The surface we are looking at belongs to a CENP-V/GFA domain-containing protein from Dothideomycetes. It is a largely hydrophobic patch formed by strands, loops and a little helix, with a few polar side chains among them, and a helical minibinder of 68 residues covers it.

Here is the target: MSTYKGVCHCKHHQWEVTLNDEQSKHILCHCDTCKILGGGAFTMNQIIPKSALKITQGGEPSKYTYKGDSGNSVDCYYCPHCTTHIYHHQQVMGPDTIILRTSLLPEGRKNFDVGAEIYGKDKMKWEKEVAHTFDVLPPQ

And here is the starting binder: GREQELLRRYAERKHRLVAAGEHDAAAEILREMKRLFPDSDDFYLIVFAFMILYPEFFGEIAEFLRSR

Co-folded model of the target and the binder:
């Protein structure tokens, strides 16, 4: 287990996350929602227990909620001062599982490998595969 | 919808069973969910999260996913 620091762009929100070796990797999501919310070609994520995340400064982040195509609710938690998206919660995963933006961990940006890519069907034509790529979600 | 609520309830029960060490019972929940929701993206999202959170089940889950 390793503990990593996270910080939003304006430094108002700060957190720590405790990850095992398998969790110390990026999952790239190429879906259209990730492109829209993130402003890039993909988002870099990890699925973790909510208890692994400790907000150390800034208090509870602000929340934006949307419904996916299936009607599944997704709560996005972000810094209201600089718009940095810290994590999100998908209702179908239950109350104790979150998806953390691993690109906000300085150690993550520097040292994490890519463990998987999801929504590969939405990858841009110029992108190369950097890890095992699922068309949508496992198994495909 | 009612499908998403039912999926969430199955996922919560599965999580409790794994936390209690009832691995065979948790695997049976996943098999039942696959029978009921074989084409649901939400179901496969739940399975993916489970693989990440409980890597000790990775081999069994990988076989389950491939046996579609």
């Amino acid at each position: 287990m390793s503990t990593y620091k996270g910080v939003c762009h304006c430094k108002h929100h700060q957190w720590e996350v405790t990850l095992n070796d398998e969790q110390s990797k990026h999952i790239l999501c190429h879906c259209d929602t990730c492109k829209i919310l993130g402003g890039g070609a993909f988002t870099m994520n990890q699925i973790i227990p909510k208890s692994a995340l400790k907000i150390t400064q800034g208090g509870e982040p602000s929340k934006y909620t949307y419904k996916g195509d299936s009607g599944n609710s997704v709560d996005c938690y972000y810094c209201p001062h600089c718009t940095t998206h810290i994590y999100h919660h998908q209702q179908v995963m239950g109350p104790d599982t979150i998806i953390l933006r691993t690109s906000l961990l300085p150690e993550g940006r520097k040292n994490f490998d890519v463990g998987a890519e999801i929504y590969g069907k939405d990858k841009m034509k110029w992108e190369k595969e950097v890890a095992h790529t699922f068309d949508v979600l496992p198994p495909q | 919808g009612r499908e998403q609520e039912l999926l969430r309830r199955y996922a919560e029960r599965k999580h409790r069973l794994v936390a209690a060490g009832e691995h065979d019972a948790a695997a049976e929940i996943l098999r039942e969910m696959k029978r009921l929701f074989p084409d649901s993206d939400d179901f496969y999202l739940i399975v993916f999260a489970f693989m990440i959170l409980y890597p000790e089940f990775f081999g069994e889950i990988a076989e389950f996913l491939r046996s579609r």

All structures and outcomes here are computed, not measured, so real binding may differ. The binder makes most of its contacts through its third helix. Each variant is built on the best design so far, which we call the baseline.

## Positions 12 and 44

We begin with glutamate 12 to lysine and tyrosine 44 to valine. Glu12, on the binder's first helix, grazes target Pro95, while Tyr44, on the third, rests against target Leu137 and Pro139. By the model's reckoning, this variant binds more weakly, and we drop it. It cannot be placed reliably on the target. Losing the aromatic ring may matter, but so may the charge reversal.

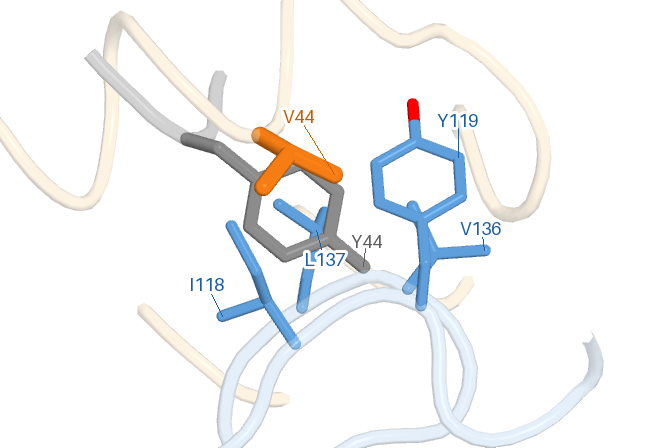
Tyrosine 44 to valine, with the old binder overlaid on the new pose: old side chain gray, new one orange, and target Ile118, Tyr119, Val136 and Leu137 blue. Dashes in these pictures mark polar contacts in a single prediction; the text counts only contacts that most of the models share.

## Position 45

Next is leucine 45 to methionine, on the third helix, where leucine touches target Gln90, Met93 and Leu137. Predicted affinity is about unchanged, so leucine stays. Methionine keeps only the Met93 contact, but its similar size and hydrophobicity apparently suffice.

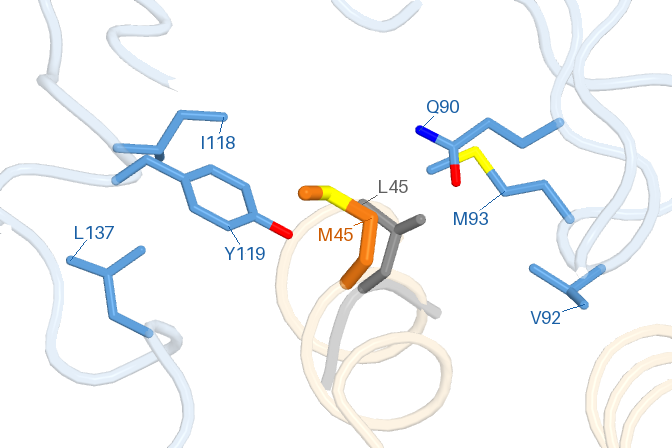
Leucine 45 to methionine, with target Gln90, Met93 and Leu137.

## Positions 41 and 42

Two third-helix neighbors change together: aspartate 41 to tyrosine and aspartate 42 to leucine. Asp41 brushes target Val136 and Leu137; Asp42 hydrogen-bonds to target Ser70 and touches Asn72 and Val92. The pair leaves the modelled hold looser and is discarded. No dependable pose emerges. Leucine cannot make that hydrogen bond, though either edit could be responsible.

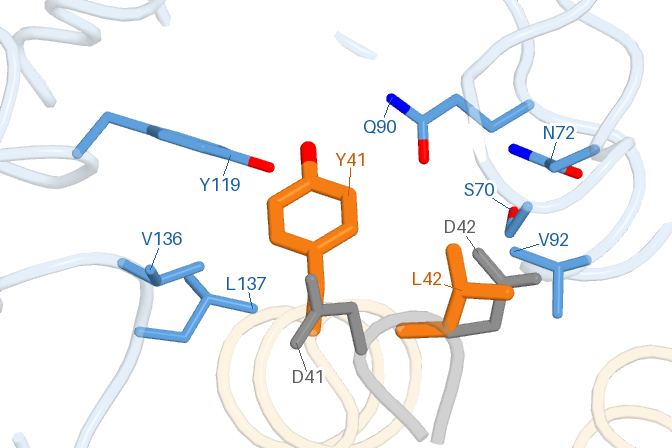
Aspartate 41 to tyrosine and aspartate 42 to leucine, with target Ser70, Asn72, Val136 and Leu137.

## Position 53

Now take leucine 53 to phenylalanine. This third-helix leucine lies against target Ile48, Pro49 and Thr97. The model rates the variant a weaker binder, and the baseline stands. Its placement is uncertain, so we can only suspect that the rigid ring fits poorly.

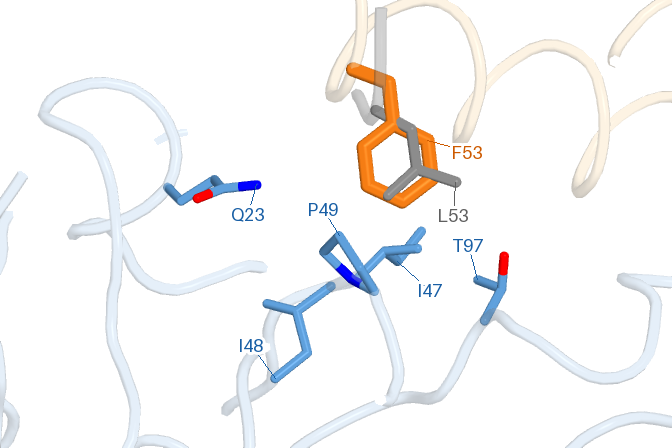
Leucine 53 to phenylalanine, with target Ile48, Pro49 and Thr97.

## Position 42

Aspartate 42 to asparagine changes the binder's hydrogen-bond partner for target Ser70. Computed affinity is reduced, and aspartate stays. The model settles on no clear pose. Asparagine has nearly the same shape but is neutral, suggesting that the charge, or the second acceptor oxygen, matters.

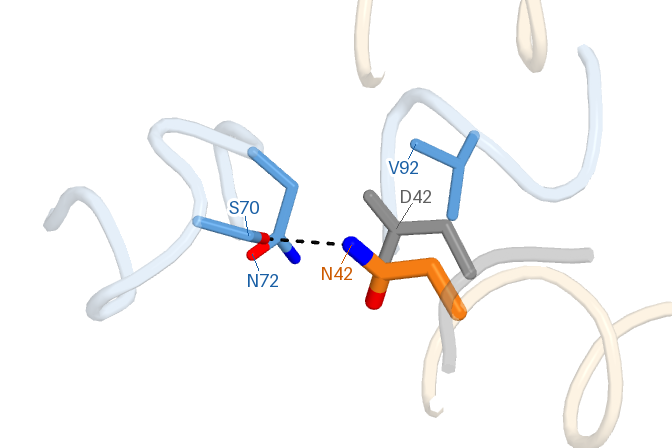
Aspartate 42 to asparagine, with target Ser70, Asn72 and Val92.

## Position 8

On the first helix we have arginine 8 to asparagine. The arginine only skims target Gln91 and Val92. This edit leaves the predicted hold far tighter, and the variant becomes our baseline.

Binder Asn8 hydrogen-bonds to target Asn72, and binder Asp42 now does too. A short amide plausibly suits this polar spot better than a long, charged chain. The gain comes even though binder Tyr44 loses target Pro139 and binder Leu45 loses target Gln90.

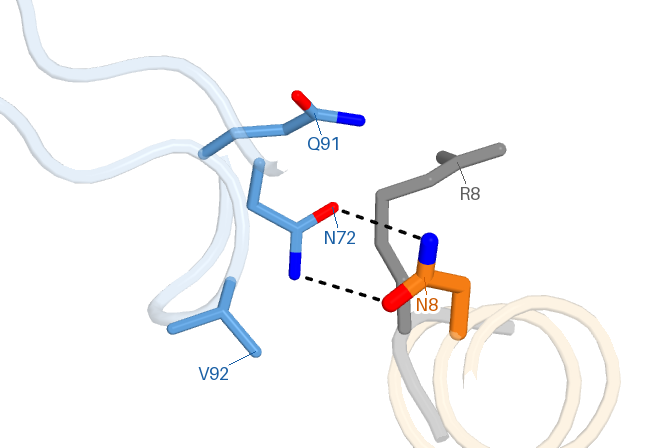
Arginine 8 to asparagine, with the old binder overlaid on the new pose, beside target Asn72, Gln91 and Val92.

## Position 42 alongside Asn8

We revisit aspartate 42 to asparagine, now that the aspartate bonds to both target Ser70 and Asn72. By the model's reckoning, this is a far weaker binder, and we keep aspartate. Again there is no trustworthy pose. With two partners, the carboxylate may have become harder to replace.

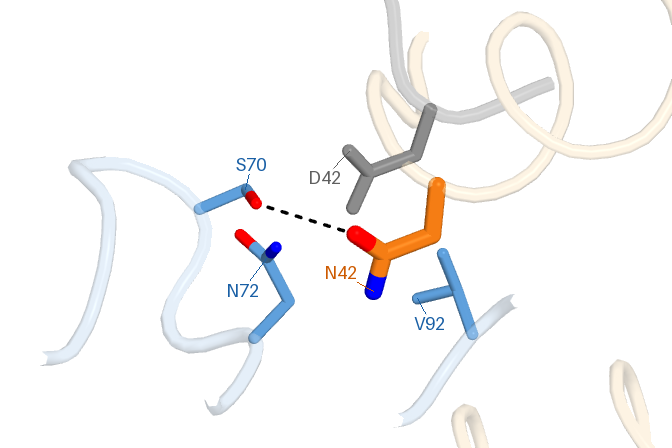
Aspartate 42 to asparagine, beside target Ser70, Asn72 and Val92.

## Back to position 53

Here the edit is leucine 53 to valine. Leucine currently touches target Ile47, Ile48, Pro49 and Thr97. Expected affinity falls, so leucine remains. Valine misses Thr97; elsewhere, binder Ile52 loses target Ile27, and binder Tyr44 trades target Leu137 for Pro139. With both a larger and a smaller residue faring worse, leucine seems to match the space.

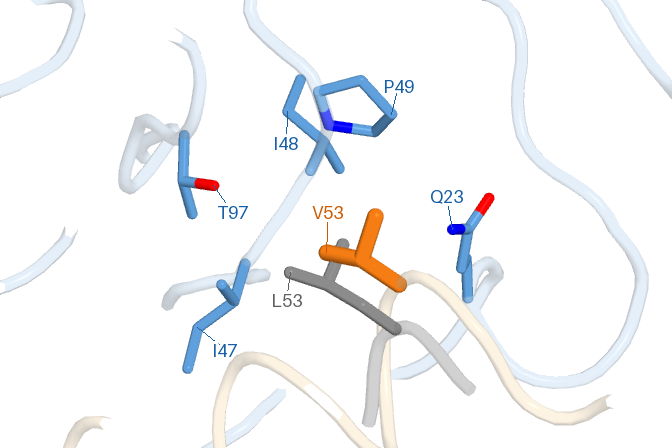
Leucine 53 to valine, with target Ile47, Ile48, Pro49 and Thr97.

## Position 47

Valine 47 to alanine alters a third-helix residue with no lasting target contact. It leaves the modelled hold about as it was and is not carried forward. Alanine also stays clear of the target, which probably explains the indifference.

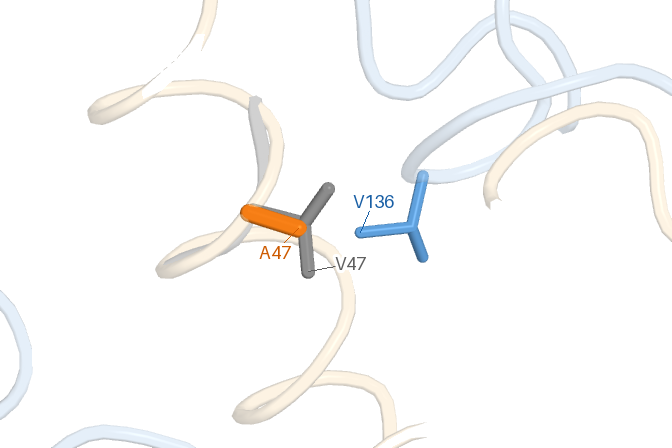
Valine 47 to alanine, with target Val136.

## Positions 4 and 15

Two first-helix edits come together: glutamine 4 to histidine and histidine 15 to asparagine. In this baseline, Gln4 touches target Ser70, while His15 hydrogen-bonds to the backbone of target Val92 and Gly94 and lies against Met93 and Gly94. The model judges the variant a weaker binder, and neither edit stays.

Binder His4 still meets target Ser70, but Asn15 merely touches target Gly94. The lost backbone bonds are the likelier cause, though this pair cannot establish that.

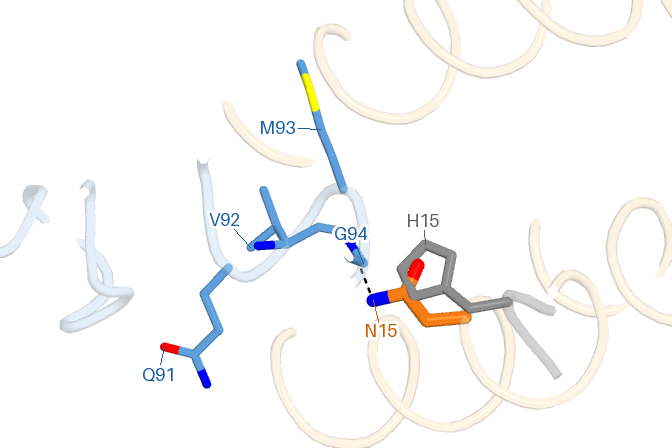
Histidine 15 to asparagine, with target Val92, Met93 and Gly94.

## Positions 15 and 58

Histidine 15 to leucine replaces the same backbone-bonding residue, together with phenylalanine 58 to methionine, off the interface on the fourth helix. Predicted affinity is reduced, and the baseline stands.

Leu15 touches target Gly94 without hydrogen bonding, and Met58 makes no regular contact. Binder Tyr44 gains target Pro139, while Ile52 and Leu53 lose target Ile27 and Ile47, respectively. Suspicion again falls on position 15, without proof.

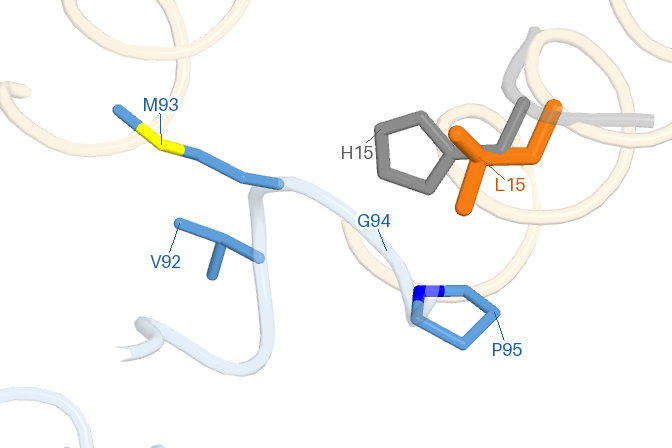
Histidine 15 to leucine, with target Val92, Met93 and Gly94.

## Positions 7 and 41

Consider leucine 7 to phenylalanine with aspartate 41 to glutamate. Leu7, on the first helix, grazes target Val92, and Asp41 now just reaches target Tyr119 and Lys121. Together they leave the computed hold tighter, and both enter the baseline.

Glu41 hydrogen-bonds to target Tyr119 and lies against it and Val136, whereas Phe7 has no persistent target contact. Binder Tyr44 regains target Pro139, although Gln4 leaves target Ser70 and Asn8 loses its bond to target Asn72. Glutamate's extra reach is an attractive explanation, but neither edit is tested alone.

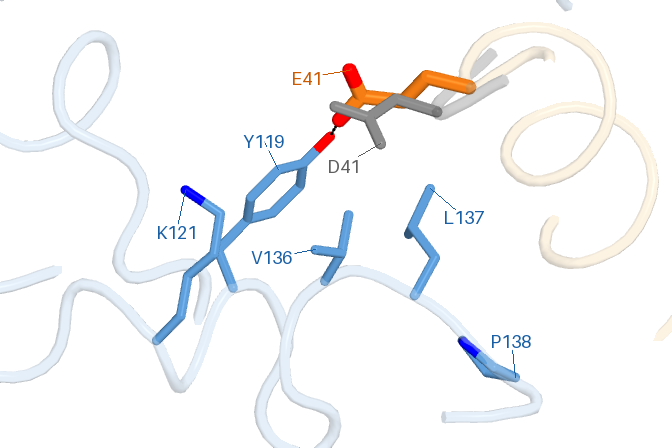
Aspartate 41 to glutamate, with target Tyr119, Lys121 and Val136.

## Position 15

Histidine 15 to tyrosine puts a different ring where histidine bonds to the backbone of target Val92 and Gly94. By the model's reckoning, binding is weaker, so histidine stays. Tyrosine touches target Gly94 and Pro95 but makes neither bond. Binder Asn8 and Leu45 recover target Asn72 and Gln90, evidently without compensating. This single edit supports the idea that histidine's compact, polar ring suits that backbone.

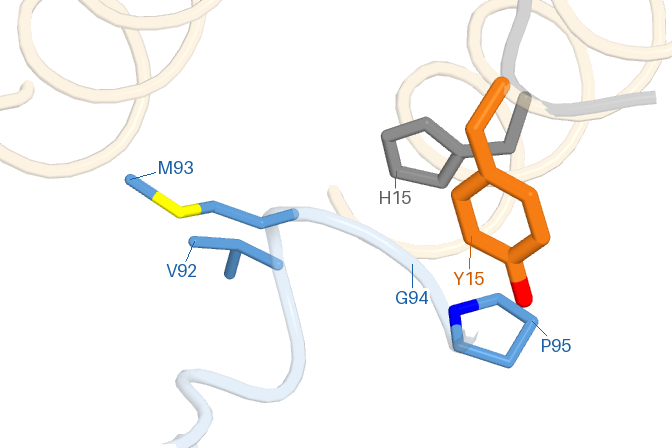
Histidine 15 to tyrosine, with target Val92, Gly94 and Pro95.

## Position 46

Isoleucine 46 to valine changes a third-helix contact with target Val92. Modelled affinity is essentially unchanged, and we retain isoleucine. Valine still reaches Val92, and binder Met51 picks up target Pro138. The extra methyl group appears dispensable.

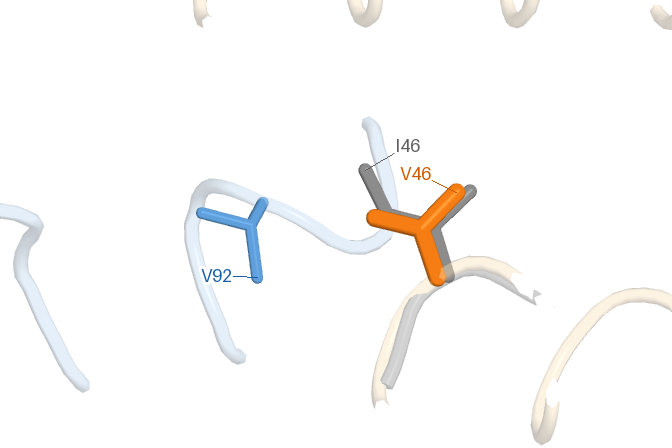
Isoleucine 46 to valine, with target Val92.

## Position 27

On the second helix comes alanine 27 to leucine, at a position with no sustained target contact. It leaves the predicted hold tighter, and we carry it forward. Leucine does not engage the target either, so contacts cannot explain the gain. Better packing within the binder is one possibility.

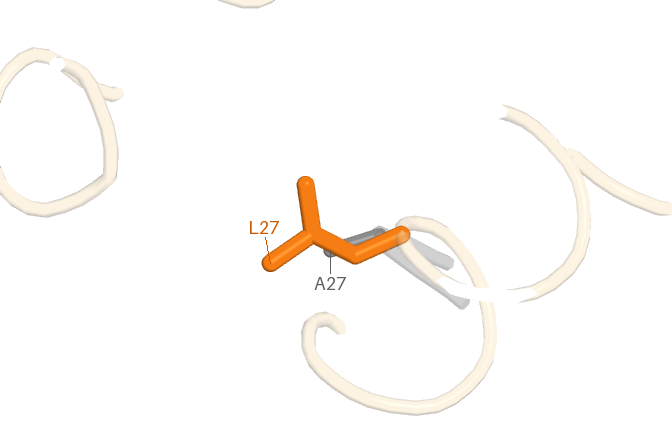
Alanine 27 to leucine, with no target residue near enough to draw.

## Position 48

Now we have phenylalanine 48 to tyrosine. This third-helix ring sits among target Ile27, Ile47, Ile118, Leu137 and Pro138. The model reckons the variant a weaker binder, and phenylalanine stays. Tyrosine loses Leu137, while binder Ala49 and Ile52 lose target Met93 and Ile27. A hydroxyl probably sits poorly in these hydrophobic surroundings.

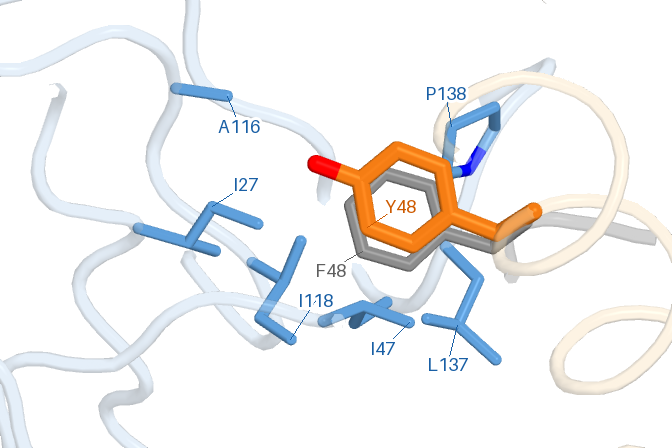
Phenylalanine 48 to tyrosine, with target Ile27, Ile47, Ile118, Leu137 and Pro138.

## Positions 48 and 60

In that same hydrophobic cluster, phenylalanine 48 to tryptophan accompanies glutamate 60 to glutamine, off the interface on the fourth helix. Expected affinity is reduced, and both are dropped.

Tryptophan keeps phenylalanine's partners, and Gln60 stays off the target. However, binder Tyr44, Ala49 and Ile52 lose target Leu137, Met93 and Ile27, respectively. The larger ring may prop the helix away, though we cannot exclude an effect from position 60.

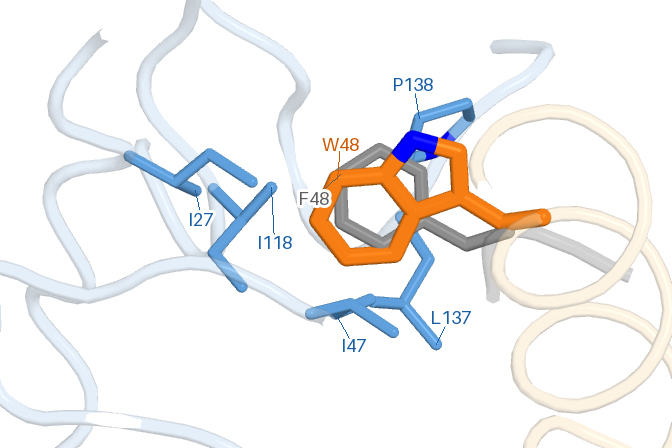
Phenylalanine 48 to tryptophan, with target Ile27, Ile47, Ile118, Leu137 and Pro138.

## Back to position 45

We return to leucine 45 to methionine, with leucine now touching target Met93 and Leu137. The edit leaves the computed hold much as it was, and the baseline stands. Methionine keeps both contacts, again suggesting that either side chain serves.

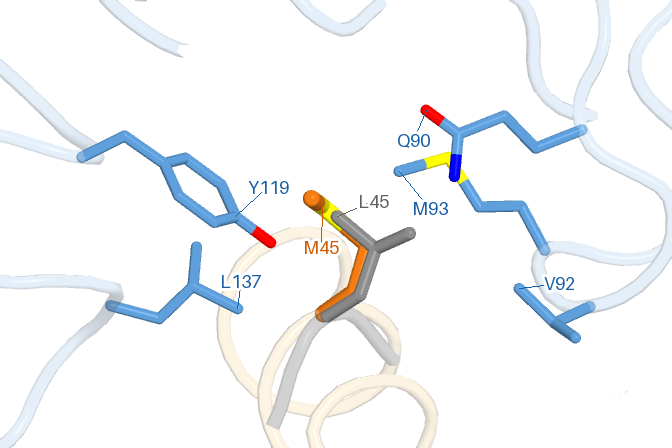
Leucine 45 to methionine, beside target Gln90, Met93 and Leu137.

## What this target wants

The best design carries arginine 8 to asparagine, leucine 7 to phenylalanine, aspartate 41 to glutamate and alanine 27 to leucine. It is predicted to bind far better than the start, with a confidently modelled interface.

Its sequence is: GREQELFNRYAERKHRLVAAGEHDAALEILREMKRLFPDSEDFYLIVFAFMILYPEFFGEIAEFLRSR

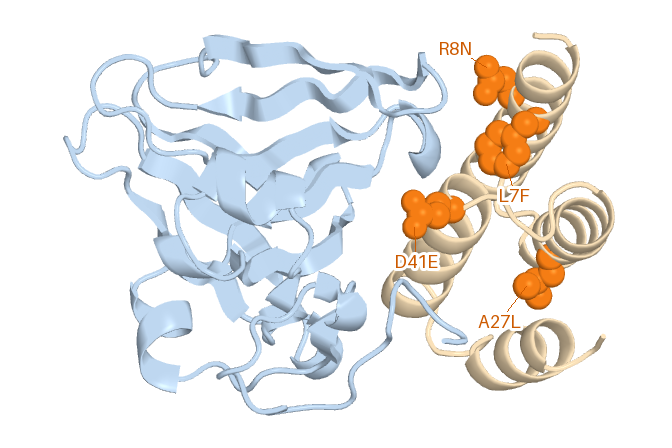
The whole final complex, with the target pale blue, the binder pale orange and side chains that differ from the start as orange spheres.

The predictions favor a closely fitted hydrophobic face on the binder's third helix: phenylalanine at 48 among the target's isoleucines, and leucine at 53 reaching target Thr97. Binder Tyr44, Ala49, Ile52 and Leu65 extend that contact. There is some latitude, since 45 accepts methionine, 46 valine and 47 alanine.

Around this face, they favor specific polar residues: aspartate at 42 for target Ser70, and histidine at 15 for the backbone of target Val92 and Gly94. Asparagine at 8 brings the largest gain, and glutamate at 41 is favored together with phenylalanine at 7, although the hydrogen bonds first seen from 8 and 41 are absent from the final model. Leucine at 27 helps from outside the interface.

They argue against neutralizing binder Asp42, replacing His15, adding a hydroxyl or probably bulk at 48, and exchanging Leu53 for a shorter or an aromatic side chain.